# Fitting a minibinder to a helical face of lumazine synthase

A surface built largely of alanine, glycine and charged side chains poses an awkward chemical problem. Small residues give a binder little to grip, while charged ones are already well solvated and cost energy to bury without a partner. The site studied here was of this kind, formed by helices and neighboring loops of 6,7-dimethyl-8-ribityllumazine synthase from Bacteroidales, an enzyme of riboflavin biosynthesis.

Target sequence: MSTIDHVTSSYHSEVPAAEGLRIGIAVAEWNSNITEALLEGAKSVLHARGAAEVVIFRVPGAFELVNASARLRAQGVDAVIAIGCVVRGDTAHFDYICQGVTSGLSVLNAQPVIVESKEPRYVPVIFGVLTTEDMGQAEERAGGRLGNKGVEAAETALKMCRPVCIIEK

Starting binder, a 65-residue minibinder: DIERILAGSDLGGLKKFIRLSRAVDKLAESLSPEARREVRKYYQPVLEKYYDEYQRERAERERQQ

Folding the sequences together gives this model.
């Protein structure tokens, strides 16, 4: 198997094993019927792939996910999954909350973390926040006909734990 | 046991996978750290089997779209 074939196989289709990994999950309590379903999906994948530890930190709402994710990264986890659900009809501040959460999490992803180490680490924060026009759309993505976004978020988290590969001919 | 009950049901693959995972979580939550690790080790390949089945169903659905 060539280096390109090996990298392509590992990178494209397979969800990596989670053995030895410590994964943090920040989960918002707002819209808990949705966020708990997403959490169950994410945990299911992590355990099926053999995660060494899953650390859960519950916060009141989606805006608090930024602080929780930052705190989990500082704890030395290998990745963070931020789980939330913001529905336009829930708050007059829908656009403000969605923009704040998205921007805050993006900034974390661009910054290194130092955890009792001499070298900085870029700990990925996976965006597992549903932002929908109504509750029905959220339900469809939290175990309904469109699957479970929490499953997808955990798959992404594990893929982001892989080292950067250099492809040569 | 849990796997036998799920095997006899007609639930879709995603629901079976998550239900098994929840059942394992419930079993583990009252255990010591050492016993919890053993339960996780025992059920990890079973969970992986159900996850792989769901993944096959998902891949098939995508090909038909």
């Amino acid at each position: 198997m060539s280096t390109i074939d090996h990298v392509t196989s590992s990178y494209h289709s397979e969800v990596p094993a989670a053995e030895g990994l410590r994964i943090g999950i920040a989960v918002a309590e707002w819209n808990s019927n949705i966020t708990e379903a997403l959490l169950e999906g994410a945990k299911s994948v992590l355990h099926a792939r053999g995660a060494a530890e899953v650390v859960i930190f519950r916060v009141p709402g989606a805006f608090e996910l930024v602080n929780a994710s930052a705190r989990l990264r500082a704890q030395g986890v290998d990745a963070v999954i931020a789980i939330g659900c913001v529905v336009r009809g829930d708050t007059a501040h829908f656009d403000y909350i969605c923009q704040g959460v998205t921007s805050g999490l993006s900034v974390l992803n661009a910054q290194p973390v130092i955890v009792e180490s001499k070298e900085p680490r870029y700990v990925p924060v996976i965006f597992g926040v549903l932002t929908t026009e109504d509750m029905g759309q959220a339900e469809e993505r939290a175990g309904g006909r469109l699957g479970n976004k929490g499953v997808e978020a955990a798959e992404t988290a594990l893929k982001m734990c892989r080292p950067v590969c250099i492809i040569e001919k | 046991d849990i796997e036998r009950i799920l095997a006899g049901s007609d639930l879709g693959g995603l629901k079976k996978f998550i239900r098994l995972s929840r059942a394992v979580d419930k079993l583990a939550e009252s255990l010591s750290p050492e016993a919890r690790r053993e339960v996780r080790k025992y059920y990890q390949p079973v969970l992986e089997k159900y996850y792989d089945e769901y993944q096959r169903e998902r891949a098939e659905r995508e090909r038909q779209q």

All structures and effects described here were computed by predicting each complex and evaluating its interface; none was measured.

At the start, the binder's second helix laid F17 against target S44, V45 and A48, and its D25 formed a salt bridge with target K43. From the third helix, binder R40 rested on target H47, while binder E48 and R58 paired with target R49 and E155, respectively. Each variant was compared with the parent sequence, meaning the best design up to that point. Mutations always refer to the binder.

## K15R/E48N

This variant was predicted to bind much worse. In the second helix, K15 had only grazed target G143, and arginine formed a hydrogen bond to that residue's backbone. In the third, neutral asparagine gave up the salt bridge from E48 to target R49. Binder D25 also lost its bridge to target K43. The new hydrogen bond apparently could not compensate, though the pairing left it unclear which mutation was responsible.

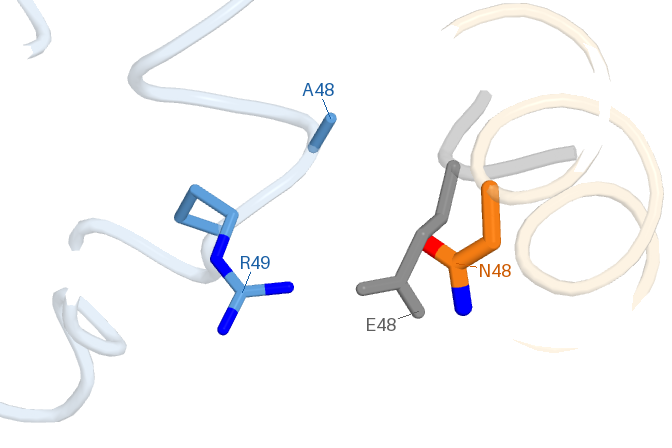
The E48N mutation beside target A48 and R49, with the old side chain in gray, the new one in orange and target residues in blue. The close-ups each come from a single predicted structure, whose polar contacts are dashed; only those that persist from model to model count as bonds in the text.

## D25S

The calculation strongly disfavored D25S. This second-helix aspartate had paired with target K43, despite lying near the like charge of target E40. Serine removed both interactions and merely brushed target H47, while binder L47 lost its packing against target H47 and A48. The salt bridge was probably worth more than the nearby repulsion cost.

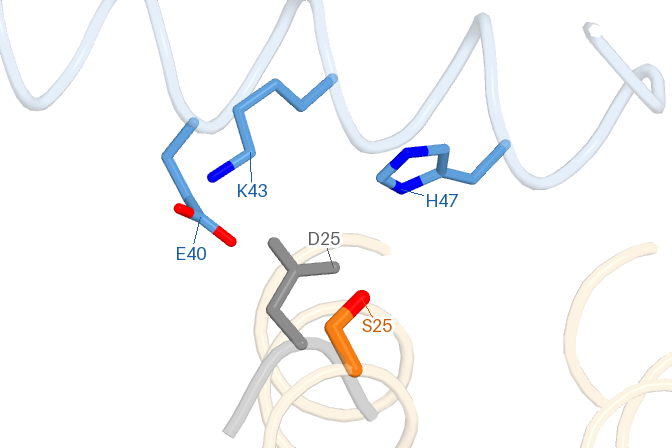
The D25S mutation with target E40, K43 and H47.

## S21N/E48A

Predicted binding was essentially unchanged. At position 21 in the second helix, asparagine kept serine's hydrogen bond to target S44 and added one to target H47. Alanine at binder position 48 lost the bridge to target R49. Either that bridge mattered little or the added hydrogen bonding offset its loss. The starting design remained the parent sequence.

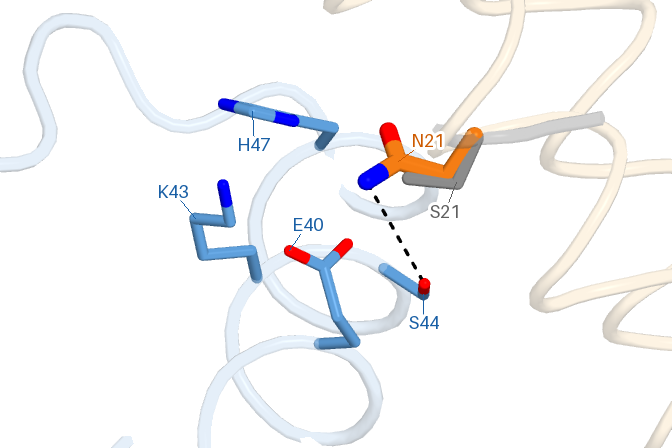
The S21N mutation among target E40, K43, S44 and H47.

## R40Q

R40Q was expected to hurt considerably. The third-helix arginine had packed against target H47, whereas glutamine found no lasting contact. Arginine's long chain and flat guanidinium group can lie against a histidine ring, and the shorter amide probably could not reach as well.

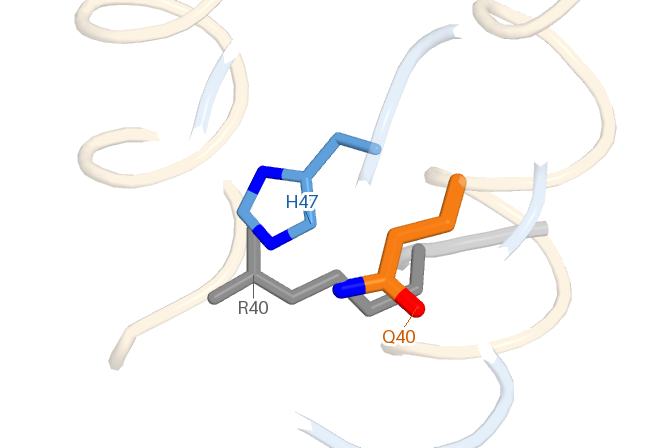
The R40Q mutation next to target H47.

## F17S

By the model, F17S was about as likely to bind as the parent sequence, and it was not kept. Serine surrendered the phenyl ring's packing on target S44, V45 and A48, retaining only a faint touch on S44. Binder L14 moved from target G147 to V151, which may have compensated. Even a well-packed residue could evidently be dispensable in the prediction.

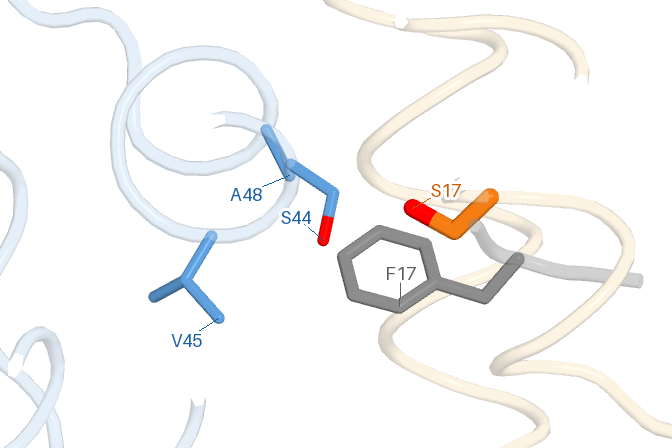
The F17S mutation facing target S44, V45 and A48.

## K15Y/R22Y

These two second-helix mutations were expected to make a much weaker binder. Tyrosine at position 15 lost lysine's light contact with target G143, while tyrosine at 22 packed on target E40 as arginine had. Binder L47 also came away from target H47 and A48. Removing positive charges may have been costly beside an acidic surface, but the two effects could not be separated.

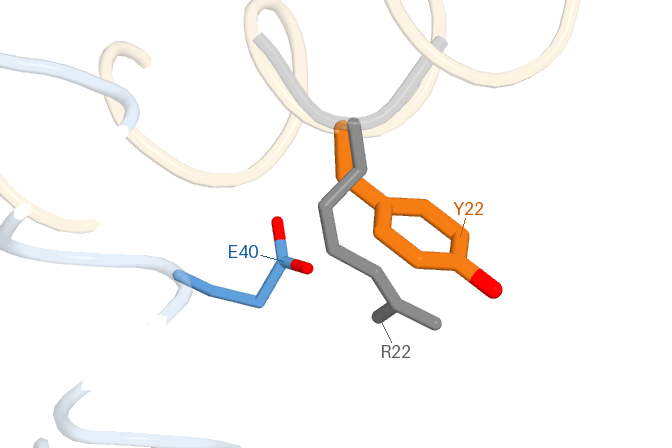
The R22Y mutation beside target E40.

## R22S

R22S had a roughly neutral predicted effect, so the parent sequence stood. Serine replaced arginine's packing on target E40 with a hydrogen bond, and binder R40 gained a hydrogen bond to target H47. Position 22 therefore seemed to need neither a long side chain nor a positive charge.

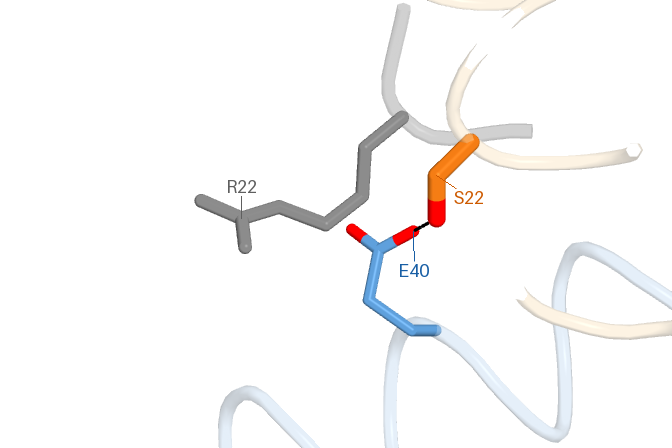
The R22S mutation beside target E40.

## R22W/R40A

The model made this pair far less likely to bind. Tryptophan still packed on target E40, but alanine at binder position 40 lost contact with target H47. Binder Y51 also lost its packing on target V45 and A48. Given the R40Q result, removal of that arginine was a plausible cause, although the bulky tryptophan may have contributed.

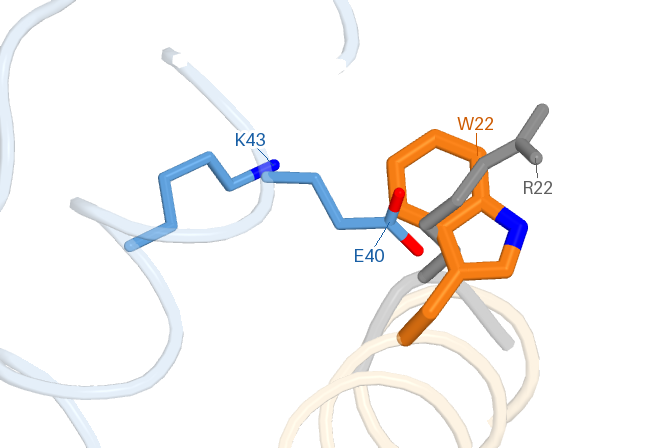
The R22W mutation with target E40 and K43.

## R22Y/R40N

This combination was heavily disfavored by the calculation. Tyrosine preserved the packing on target E40, while asparagine, like glutamine and alanine before it, failed to engage target H47. The pattern suggested that shorter, neutral residues could not substitute for binder R40, without settling the tyrosine's effect.

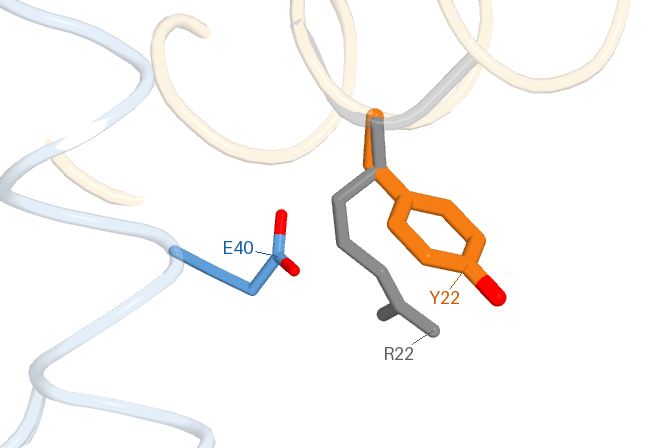
The R22Y mutation near target E40.

## K15V

On its own, K15V was predicted to bind much worse. Lysine had hardly touched target G143, and valine made no persistent contact, so the contacts did not explain so large an effect. Lost charge or valine's poor helix propensity might have mattered, although charge alone had not protected the earlier variant containing K15R.

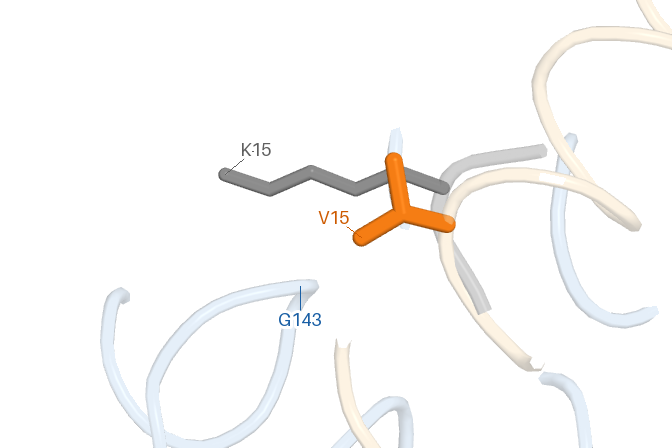
The K15V mutation near target G143.

## R61F

R61F was expected to be a stronger binder and became the parent sequence. Near the end of the third helix, arginine had made no stable contact, whereas phenylalanine packed on target L146. A phenyl ring can shield a leucine from water, which probably contributed to the gain.

The binder also shifted. In its first helix, I2 met target A37 and E40, and I5 met target E139. Meanwhile, binder Q44, L47 and Y51 lost packing on target G50, H47 and A48, respectively. The predicted benefit may thus have reflected the whole rearrangement.

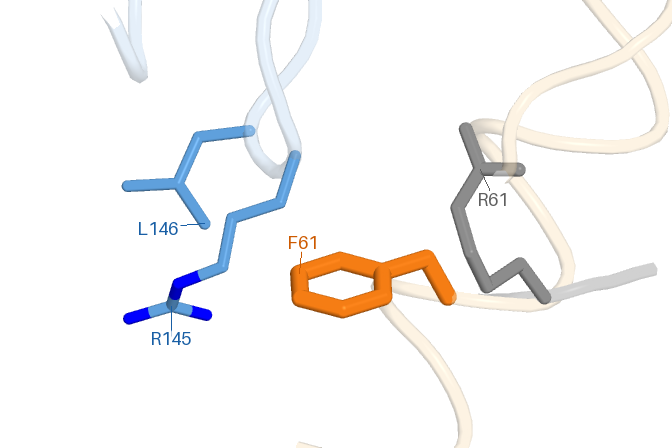
The R61F mutation beside target R145 and L146.

## F17Y/F61Y

Turning both phenylalanines into tyrosines was expected to hurt badly relative to the new parent sequence. Binder Y17 kept its packing on target V45 but lost that on S44 and A48. Binder Y61 stayed on target L146 and added a hydrogen bond to target R145. Elsewhere, binder R22 gained a salt bridge to target E40, while binder D25 lost its bridge to target K43. One or both hydroxyls may have disturbed the fit.

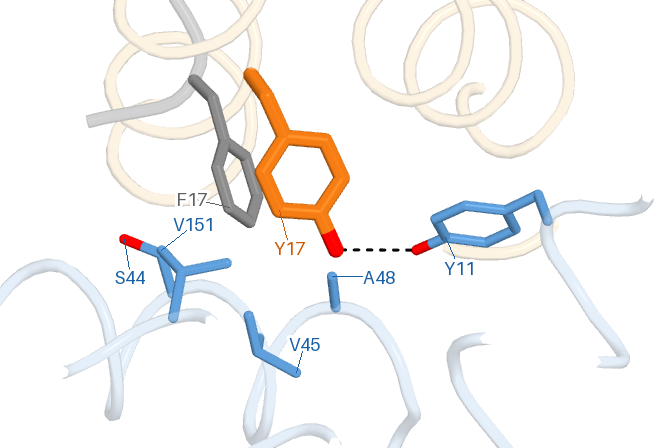
The F17Y mutation with target Y11, S44, V45, A48 and V151.

## D1T/I18Y

This variant was much less likely to bind, by the model. At the binder's N-terminus, threonine packed on target N33, which aspartate had only skimmed. In the second helix, tyrosine packed on target E40 just as isoleucine had. These contacts offered no clear explanation, though the larger ring may have been hard to accommodate.

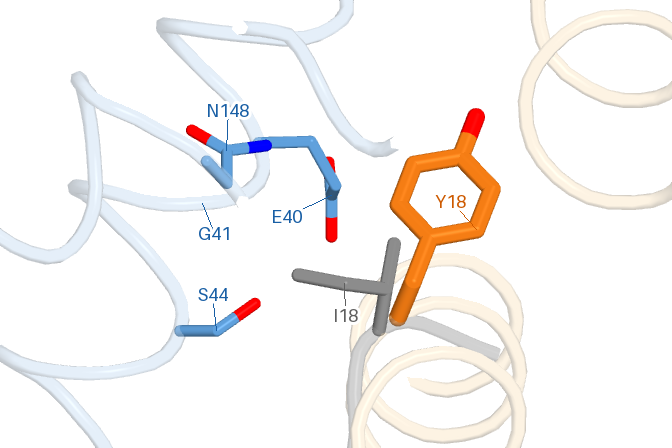
The I18Y mutation among target E40, G41, S44 and N148.

## R40Q/L47G

The calculation strongly disfavored these third-helix mutations, and it could not place the binder with confidence. In the parent sequence, binder R40 had packed on and hydrogen-bonded to target H47, and binder L47 had rested on target A48. With the arrangement uncertain, no new contacts could be assigned. R40Q had already been costly alone, and glycine may also have destabilized the helix.

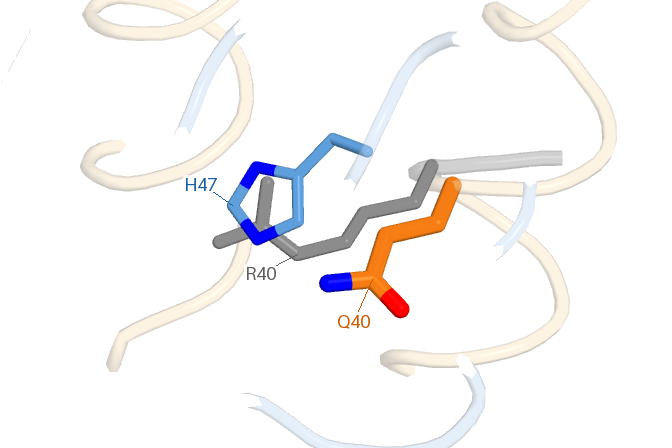
The R40Q mutation with target H47.

## L11F/Q44R

This pair was predicted to bind better and was carried forward with R61F as the parent sequence. In the loop after the binder's first helix, leucine had lightly touched target G144, R145 and G147. Phenylalanine packed on target L146 and G147, where the absence of a glycine side chain can let a ring approach the backbone.

In the third helix, arginine kept glutamine's packing and backbone hydrogen bond at target A48, extended both to target R49, and formed a salt bridge with target E19. Binder L47 and Y54 lost packing on target A48 and G147, respectively. Both mutations looked chemically useful, but neither was tested alone.

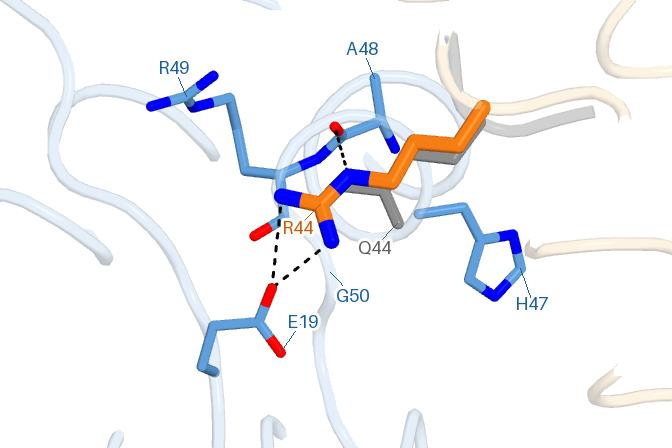
The Q44R mutation with target E19, H47, A48, R49 and G50.

## R22M

R22M left predicted binding about level with the parent sequence and was not adopted. Methionine packed on target E40 as arginine had. Together with R22S, this suggested that the position tolerated quite different side chains, provided perhaps that they were small or flexible.

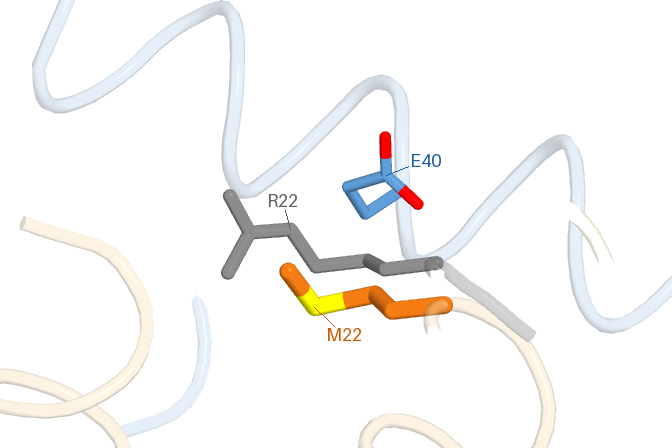
The R22M mutation beside target E40.

## L6E/F17Y

A much weaker binder was predicted for this combination. In the first helix, glutamate largely gave up leucine's packing on target G143. Binder Y17 retained the ring's contacts and added hydrogen bonds to the backbone of target S44 and V45, but binder I2, L14 and Y51 each lost some packing. Placing a charge against the glycine loop may have been unfavorable. Both variants containing F17Y fared poorly, although neither isolated it.

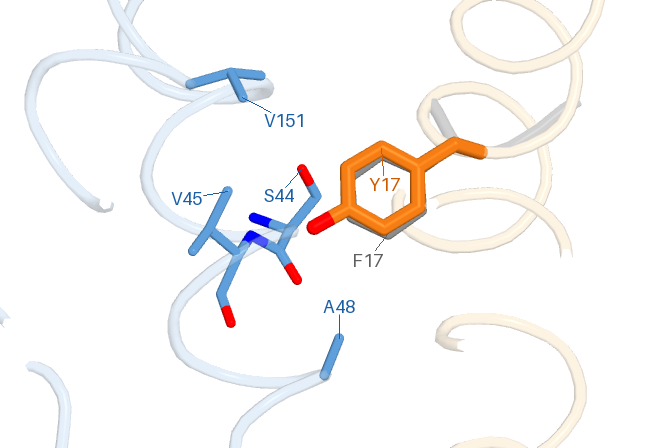
The F17Y mutation with target S44, V45, A48 and V151.

## The final design and what the site favored

The best design overall carried L11F/Q44R/R61F. It was predicted to bind far better than the starting design, with a confidently modelled interface.

Final sequence: DIERILAGSDFGGLKKFIRLSRAVDKLAESLSPEARREVRKYYRPVLEKYYDEYQRERAEFERQQ

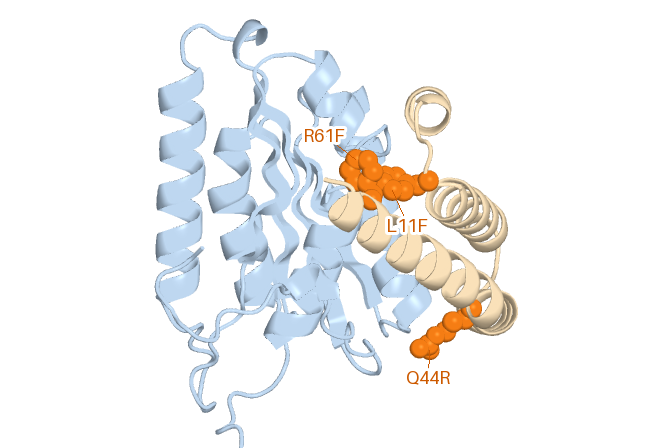
The final complex, with the target in pale blue, the binder in pale orange and side chains that differ from the start as orange spheres.

The predictions favored nonpolar cover for the target loop from G143 to G147. Binder F61 and F11 supplied aromatic rings at target L146, with F61 having the clearer individual support, while binder I5, L6 and L14 lay against target G143.

Along the target helix and the loop nearby, the calculation favored well-placed charges: binder R40 against target H47, binder D25 opposite target K43 and, with the caveat that it arrived alongside F11, binder R44 reaching target E19. Binder Y51 and R58 engaged target E155 but were never varied. Lysine remained the preferred residue at binder position 15, for reasons the contacts left unclear, while position 22 tolerated serine or methionine.

The predictions argued against shortening binder R40, removing the carboxylate of D25 or placing valine at position 15. More tentatively, since these came only in pairs, they discouraged tyrosine at binder positions 17, 18 and 61, large aromatics at 22, glutamate at 6 and glycine at 47. An extra hydrogen bond was not enough to make a variant favorable, and the variants that gained added nonpolar packing at target L146 while keeping the charged contacts at target K43 and H47.